# Fitting a nanobody to an ABM domain

The nanobody in this study covers a patch of strand, helix and loop on its target, an ABM domain-containing protein from Actinomycetota. The surface combines hydrophobic side chains, a few charges, and a stretch rich in glycine and alanine where the backbone is accessible.

Target sequence: MLIVAGHLTVAATQREAYLAGCERVVEQARRMPGCLDFAISADRVDPQRINVFERWRSRTELEAFRGDGPDDAASGALLGAAVAEYDVAAERSLTGADLE

Starting nanobody: QVQLQESGGGLVQPGSSLRLSCAASGFTFNSYAMHWVRQAPGKGPEWVSIIIISLNYINYATSVKGRFSISRDNPSKTLYLQMNSLRPEDSAVYYCARSRLDVENLYNLDNLDYRGQGTQVTVSS

Predicted complex (target, then binder):
Amino acid sequence: MLIVAGHLTVAATQREAYLAGCERVVEQARRMPGCLDFAISADRVDPQRINVFERWRSRTELEAFRGDGPDDAASGALLGAAVAEYDVAAERSLTGADLE
Amino acid sequence: QVQLQESGGGLVQPGSSLRLSCAASGFTFNSYAMHWVRQAPGKGPEWVSIIIISLNYINYATSVKGRFSISRDNPSKTLYLQMNSLRPEDSAVYYCARSRLDVENLYNLDNLDYRGQGTQVTVSS
């Protein structure tokens, strides 16, 4: 199981347009069988910051999505990014028992 | 060793198409931003296109948007630039280049940490 997390940086005046352009990608990702979680969200404090969170069952499924992802150019200019992959060693639910 | 090697340039007539290739080696291709940059004689370098594979992000300079298309083949670590409807003002040496993503501005050419030797594109009427 993998987590992909971090943030993107855009011009504050272009963030809404950038996020609107991401809607199709989020919908497509959430339909993938190996996608356990997928979010791209505006940061409430920093107007240039977009938070990214993904959770995938396996690297194979993540890489299949990236290879089949949308080919359209993003609407806004991406100024920078700090995003990483994390291999999950263990998981403990904080909200209840295993939700199988 | 990080290596970037461009190919596919040439002399063509206006309205023609060319496809440039960039063979990359010595680094994790998906972990960097990949760029095309061009430089015409007597001019400064001009950013052309960017692709970030891990983020499914592509962008183009206004001057080439709608005519040029960036793509890649991940197994072969090859970056491409399909150039359609070529004009005399597109004549330049074309470089593929790499940058980190955790920079202040991906469009600042000072953030490019490696580039190839370039391939010459000449569009003559």

Every complex described here is a computed model, and every outcome is a prediction, not a measurement. Residues are numbered sequentially along each chain, without an antibody numbering scheme. Each variant is made from, and compared with, the best design so far, called the incumbent. All mutations are in the binder.

At the start, CDR2 places L55 against target L8 and V83, and Y57 against target Y18, A74 and L78. CDR3 runs along target residues A77 to A81, pairing backbone with backbone.

## CDR3 along the target strand

With L106F, predicted affinity rises, and the variant becomes the incumbent. The leucine lies against target L78, L79 and G80; the phenylalanine covers L78, G80 and A81 and keeps the backbone hydrogen bond to L79. A broad ring plausibly suits the flat surface that glycine and alanine present. Binder L101 loses its backbone bond to target A81, while CDR2 gains contacts with target V25, D68 and G69.

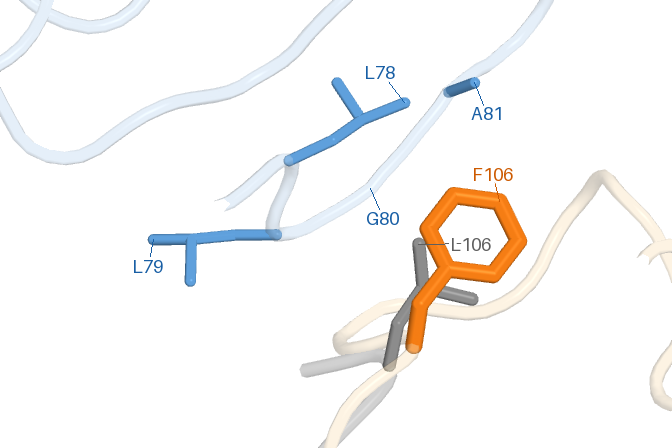
L106F beside target L78, L79, G80 and A81, with the old side chain gray, the new one orange and target residues blue. In every panel, a dashed line is a polar contact in that particular model; the description keeps to bonds found in a majority of the models.

N105W gives a far lower predicted affinity. The asparagine shares a backbone hydrogen bond with target L79, whereas the tryptophan variant cannot be placed reliably on the target. The large ring may be incompatible with the loop shape that supports this bond.

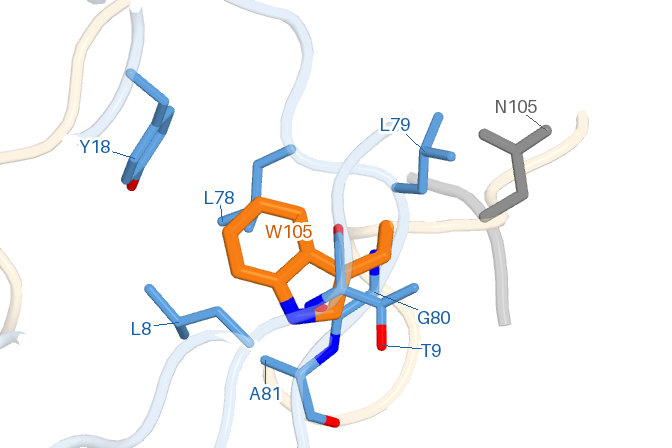
N105W laid onto the incumbent's pose, near target L8, T9, Y18 and L78 to A81.

## CDR2 against the target's loop and helices

Predicted affinity falls with Y57T/D102N. Binder Y57 contacts target Y18, A74 and L78 and hydrogen-bonds to the backbone of G76 and L78; threonine retains only the packing against L78. Binder residue 102 exchanges a marginal contact with target A81 for a firmer one with A82, and the whole pose shifts. Loss of the tyrosine is a likely cause, although this pair does not separate the mutations.

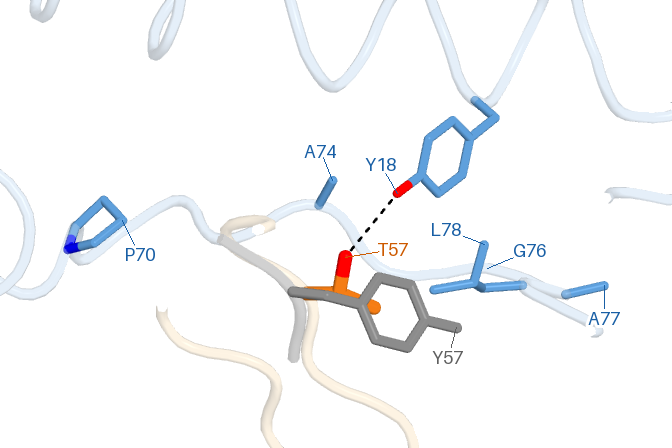
Y57T with target Y18, P70, A74, G76, A77 and L78.

For I58L/N105V, predicted affinity falls sharply. In the incumbent, I58 rests on target P70 and A73 and bonds through its backbone to A74, while binder N105 pairs with target L79. The variant has no dependable binding geometry. Both mutations alter residues involved in backbone pairing, so either could be responsible.

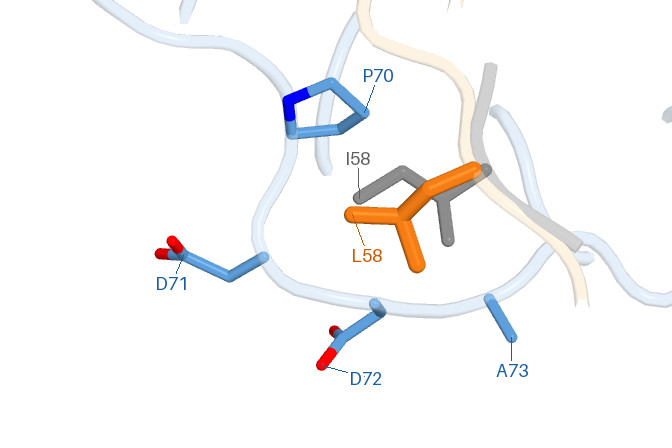
I58L superimposed on the incumbent's pose, beside target P70, D71, D72 and A73.

S54A lowers predicted affinity. The serine only grazes target R66, and the alanine is similarly peripheral to target R66 and E54. Nearby, binder I53 loses target D68 and G69, and binder Y57 loses target A74. The polar side chain may help position CDR2, though its direct contacts explain little.

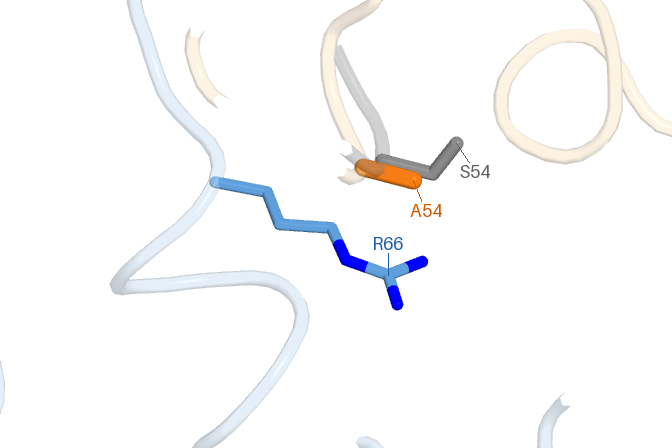
S54A next to target R66.

N56Y/Y57T has a much lower predicted affinity. It replaces an asparagine that touches target V25 and the tyrosine that spans target Y18, A74 and L78, and no trustworthy pose emerges. Y57T is again a suspect, but the effect of N56Y cannot be read from this pair.

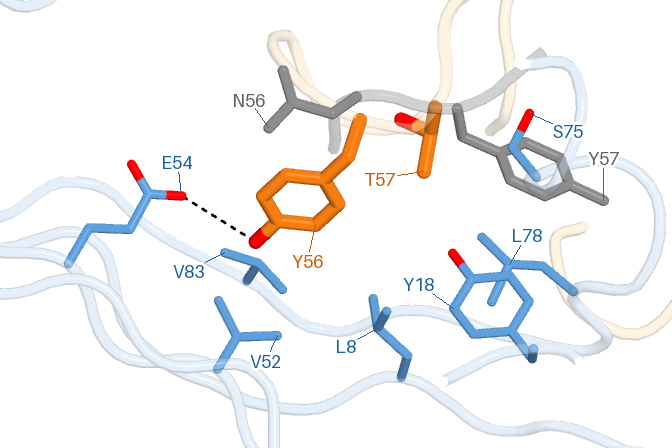
N56Y/Y57T among target L8, Y18, V52, E54, S75, L78 and V83.

With N59F/D102L, predicted affinity falls steeply. Binder N59 only skims target A73, A74, G76 and A77, and binder D102 brushes target A81. Such light contacts do not explain why the variant lacks a reliable pose. Replacing polar residues with hydrophobic ones may disturb the binder's loops.

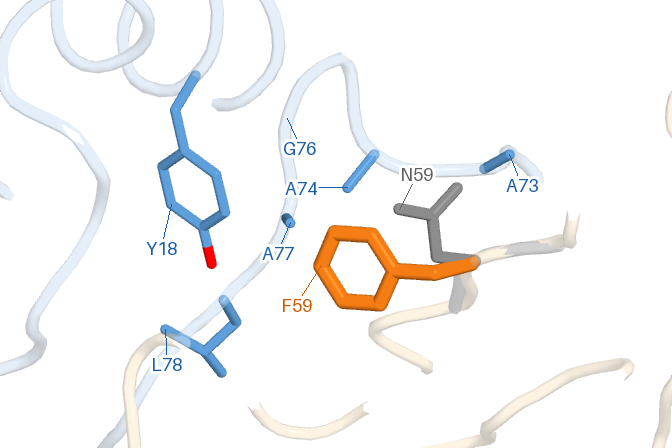
N59F laid onto the incumbent's pose, with target Y18, A73, A74 and G76 to L78.

N56Y/E104D raises predicted affinity, and both mutations are carried forward. Where binder N56 reaches only target V25, the tyrosine also meets F38 and F65 and hydrogen-bonds to target E54. Its ring suits these hydrophobic neighbors, and its hydroxyl can partner the carboxylate among them. Binder residue 104 stays at the fringe, near target L79, while binder I53 and I58 give up some contact with the target loop. The tyrosine is the more plausible source of the gain, but it is not tested alone.

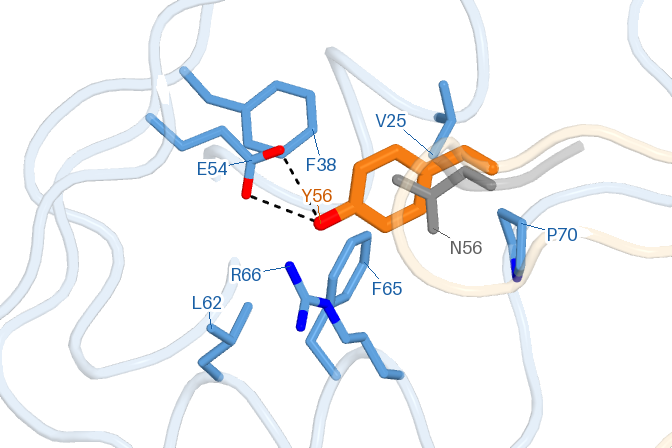
N56Y with target V25, F38, E54, L62, F65, R66 and P70.

## The aromatic contacts and their neighbors

Predicted affinity is far lower for Y57I/D104V. Binder Y57 sits against target Y18 and L78 and bonds to the backbone of G76 and L78, whereas binder D104 hardly reaches target L79. The variant's placement is too uncertain to assign contacts. Isoleucine lacks the tyrosine's reach and hydroxyl, which may matter, although the valine could also distort CDR3.

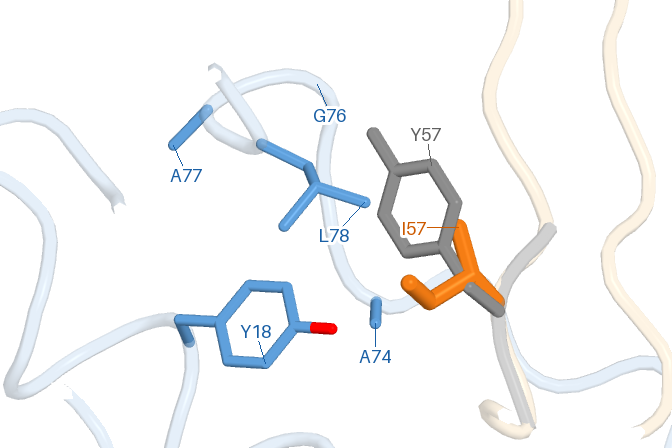
Y57I beside target Y18, A74, G76, A77 and L78.

Y56H/F106L brings a large fall in predicted affinity. Histidine keeps target V25 and F65 and adds P70, but loses F38 and the hydrogen bond to target E54. Leucine makes a backbone bond to target L79 but no longer covers A81. Both smaller side chains appear to fill their sites less well, and their shares of the loss are unknown.

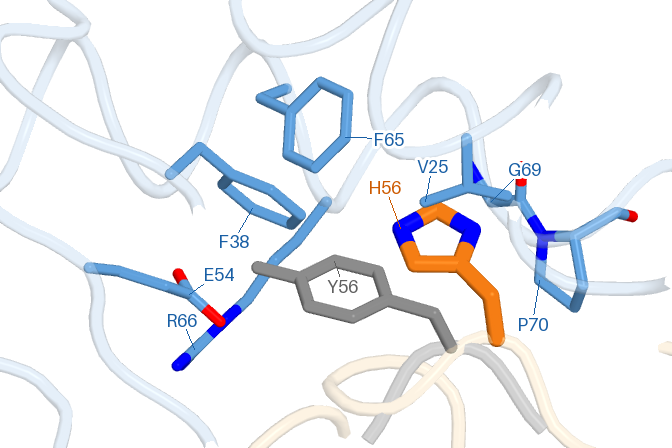
Y56H with target V25, F38, E54, F65, R66, G69 and P70.

S54E/D102N has a higher predicted affinity and becomes the incumbent. The binder's new glutamate lies against target R66, which serine scarcely reaches, so length and opposite charge may both help. Binder N102 lightly touches target A82 as well as A81. Elsewhere, binder I53 regains target G69, and binder I58 settles against target P70 and D71. Neither mutation can be credited separately.

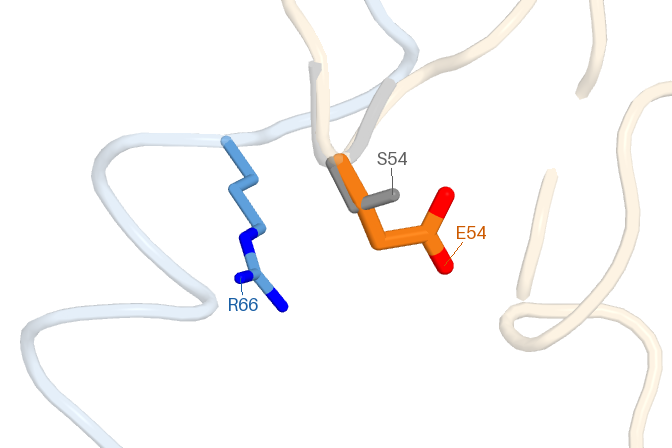
S54E next to target R66.

When Y57T is made alone, predicted affinity falls. Threonine stays in contact with target L78 but loses Y18, A74 and A77, along with the hydrogen bonds to the backbone of G76 and L78. Binder N59 and Y107 pick up bonds to those same residues, apparently without making up the loss, and binder I58 loses its backbone bond to target A74. This variant isolates the value of the tyrosine, which the earlier pairs only suggest.

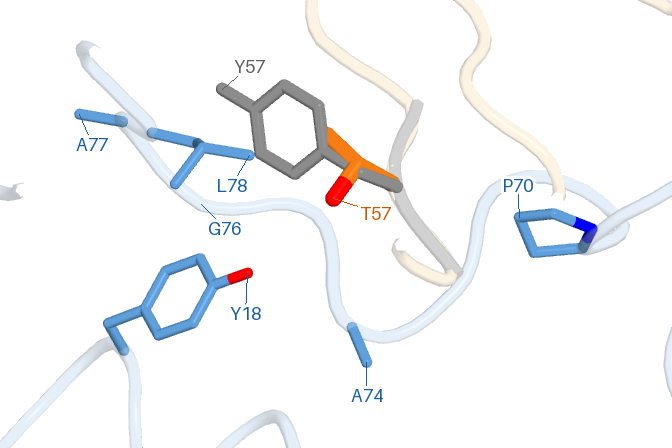
Y57T among target Y18, P70, A74, G76, A77 and L78.

I58K/F106W leaves predicted affinity much lower. In the incumbent, I58 fits against target P70, D71 and A73, and binder F106 against target L78, G80 and A81. The variant yields no reliable complex, even though lysine might seem suited to an acidic loop. Lost hydrophobic packing at binder position 58, excess bulk at 106, or both could account for this.

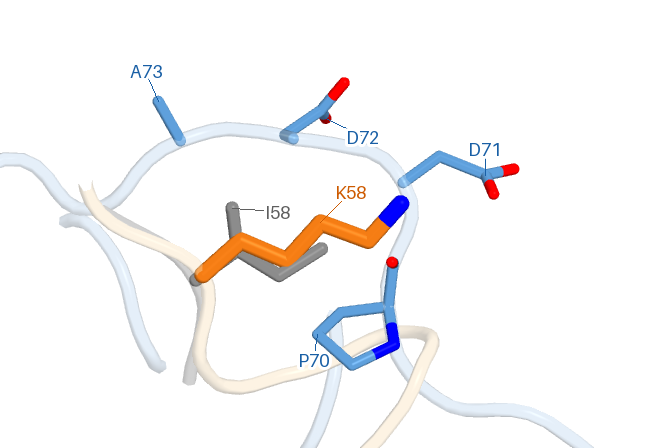
I58K superimposed on the incumbent's pose, near target P70, D71, D72 and A73.

## CDR1 and the CDR3 backbone

With N30D/L101I, predicted affinity rises, and both mutations are kept. Binder residue 30 has no persistent target contact before or after, and binder residue 101 only brushes target A81 in either form. Binder F106 gains packing against target L79, while binder Y57 loses its bond to target G76. These contacts do not clearly explain the gain.

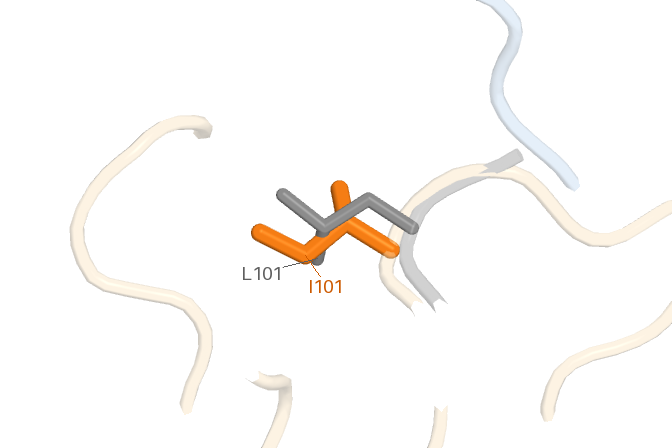
L101I, with no target residue close enough to be drawn.

V103A leaves predicted affinity essentially unchanged, so the incumbent retains valine. Both residues make the same backbone hydrogen bond with target A81, suggesting that the main chain does the work here.

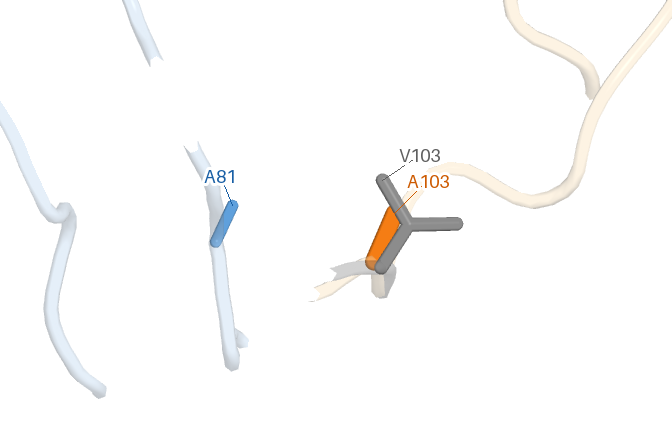
V103A beside target A81.

After M34L, predicted affinity is about the same, and the mutation is not kept. Neither side chain makes lasting contact with the target. Binder N74 gains a hydrogen bond to target D68 and binder I58 loses target D71, with no evident net effect.

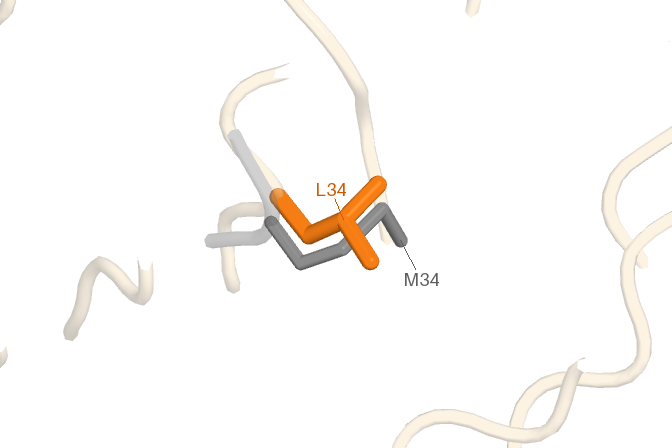
M34L, with no target residue near enough to show.

N105T lowers predicted affinity greatly. The asparagine's backbone bond to target L79 disappears, and threonine finds no stable contact in its place. Contacts with target D71 and A73 are also lost elsewhere in the binder. Asparagine readily adopts backbone conformations that are awkward for most residues, especially branched ones such as threonine and valine. A role in shaping the loop would fit all the substitutions at this position, though it remains an inference.

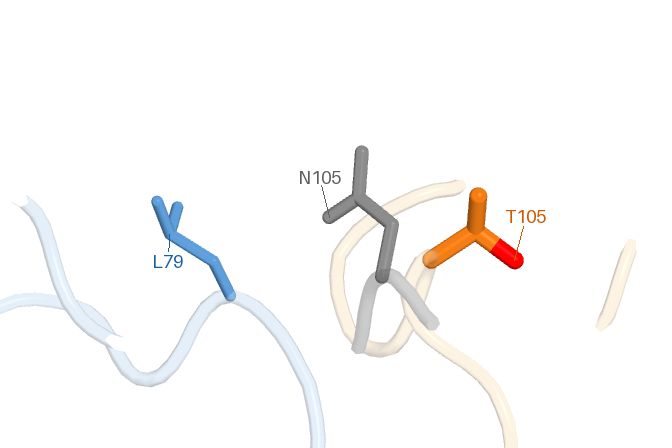
N105T beside target L79.

## The whole interface

The best design carries N30D/S54E/N56Y/L101I/D102N/E104D/L106F. Its predicted affinity is far higher than that of the starting nanobody, and its interface is modeled with confidence.

Final nanobody: QVQLQESGGGLVQPGSSLRLSCAASGFTFDSYAMHWVRQAPGKGPEWVSIIIIELYYINYATSVKGRFSISRDNPSKTLYLQMNSLRPEDSAVYYCARSRINVDNFYNLDNLDYRGQGTQVTVSS

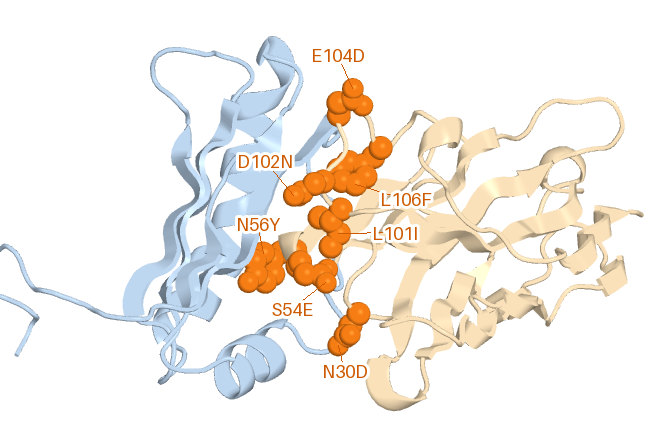
The final complex, with the target pale blue, the binder pale orange and side chains that differ from the start as orange spheres.

The predictions favor a binder that combines aromatic packing with backbone pairing. Tyrosine at binder position 56 joins target V25, F38 and F65 while hydrogen-bonding to target E54. Tyrosine at 57 spans target Y18, A74 and L78, and phenylalanine at 106 covers target L78 to A81. Around these rings, the favored design has aliphatic residues at 55 and 58, against target L8/V83 and P70/A73 respectively, and glutamate at 54 beside target R66.

Backbone bonds tie binder I58 to target A74, binder V103 to target A81, and binder N105 and F106 to target L79. Position 103 tolerates alanine, but the predictions strongly favor keeping asparagine at 105. They argue against shrinking Y57 or placing alanine at 54. With less certainty, because the mutations come in pairs, they also disfavor histidine at 56, leucine or lysine at 58, tryptophan at 106, and hydrophobic replacements at the lightly contacting positions 59, 102 and 104.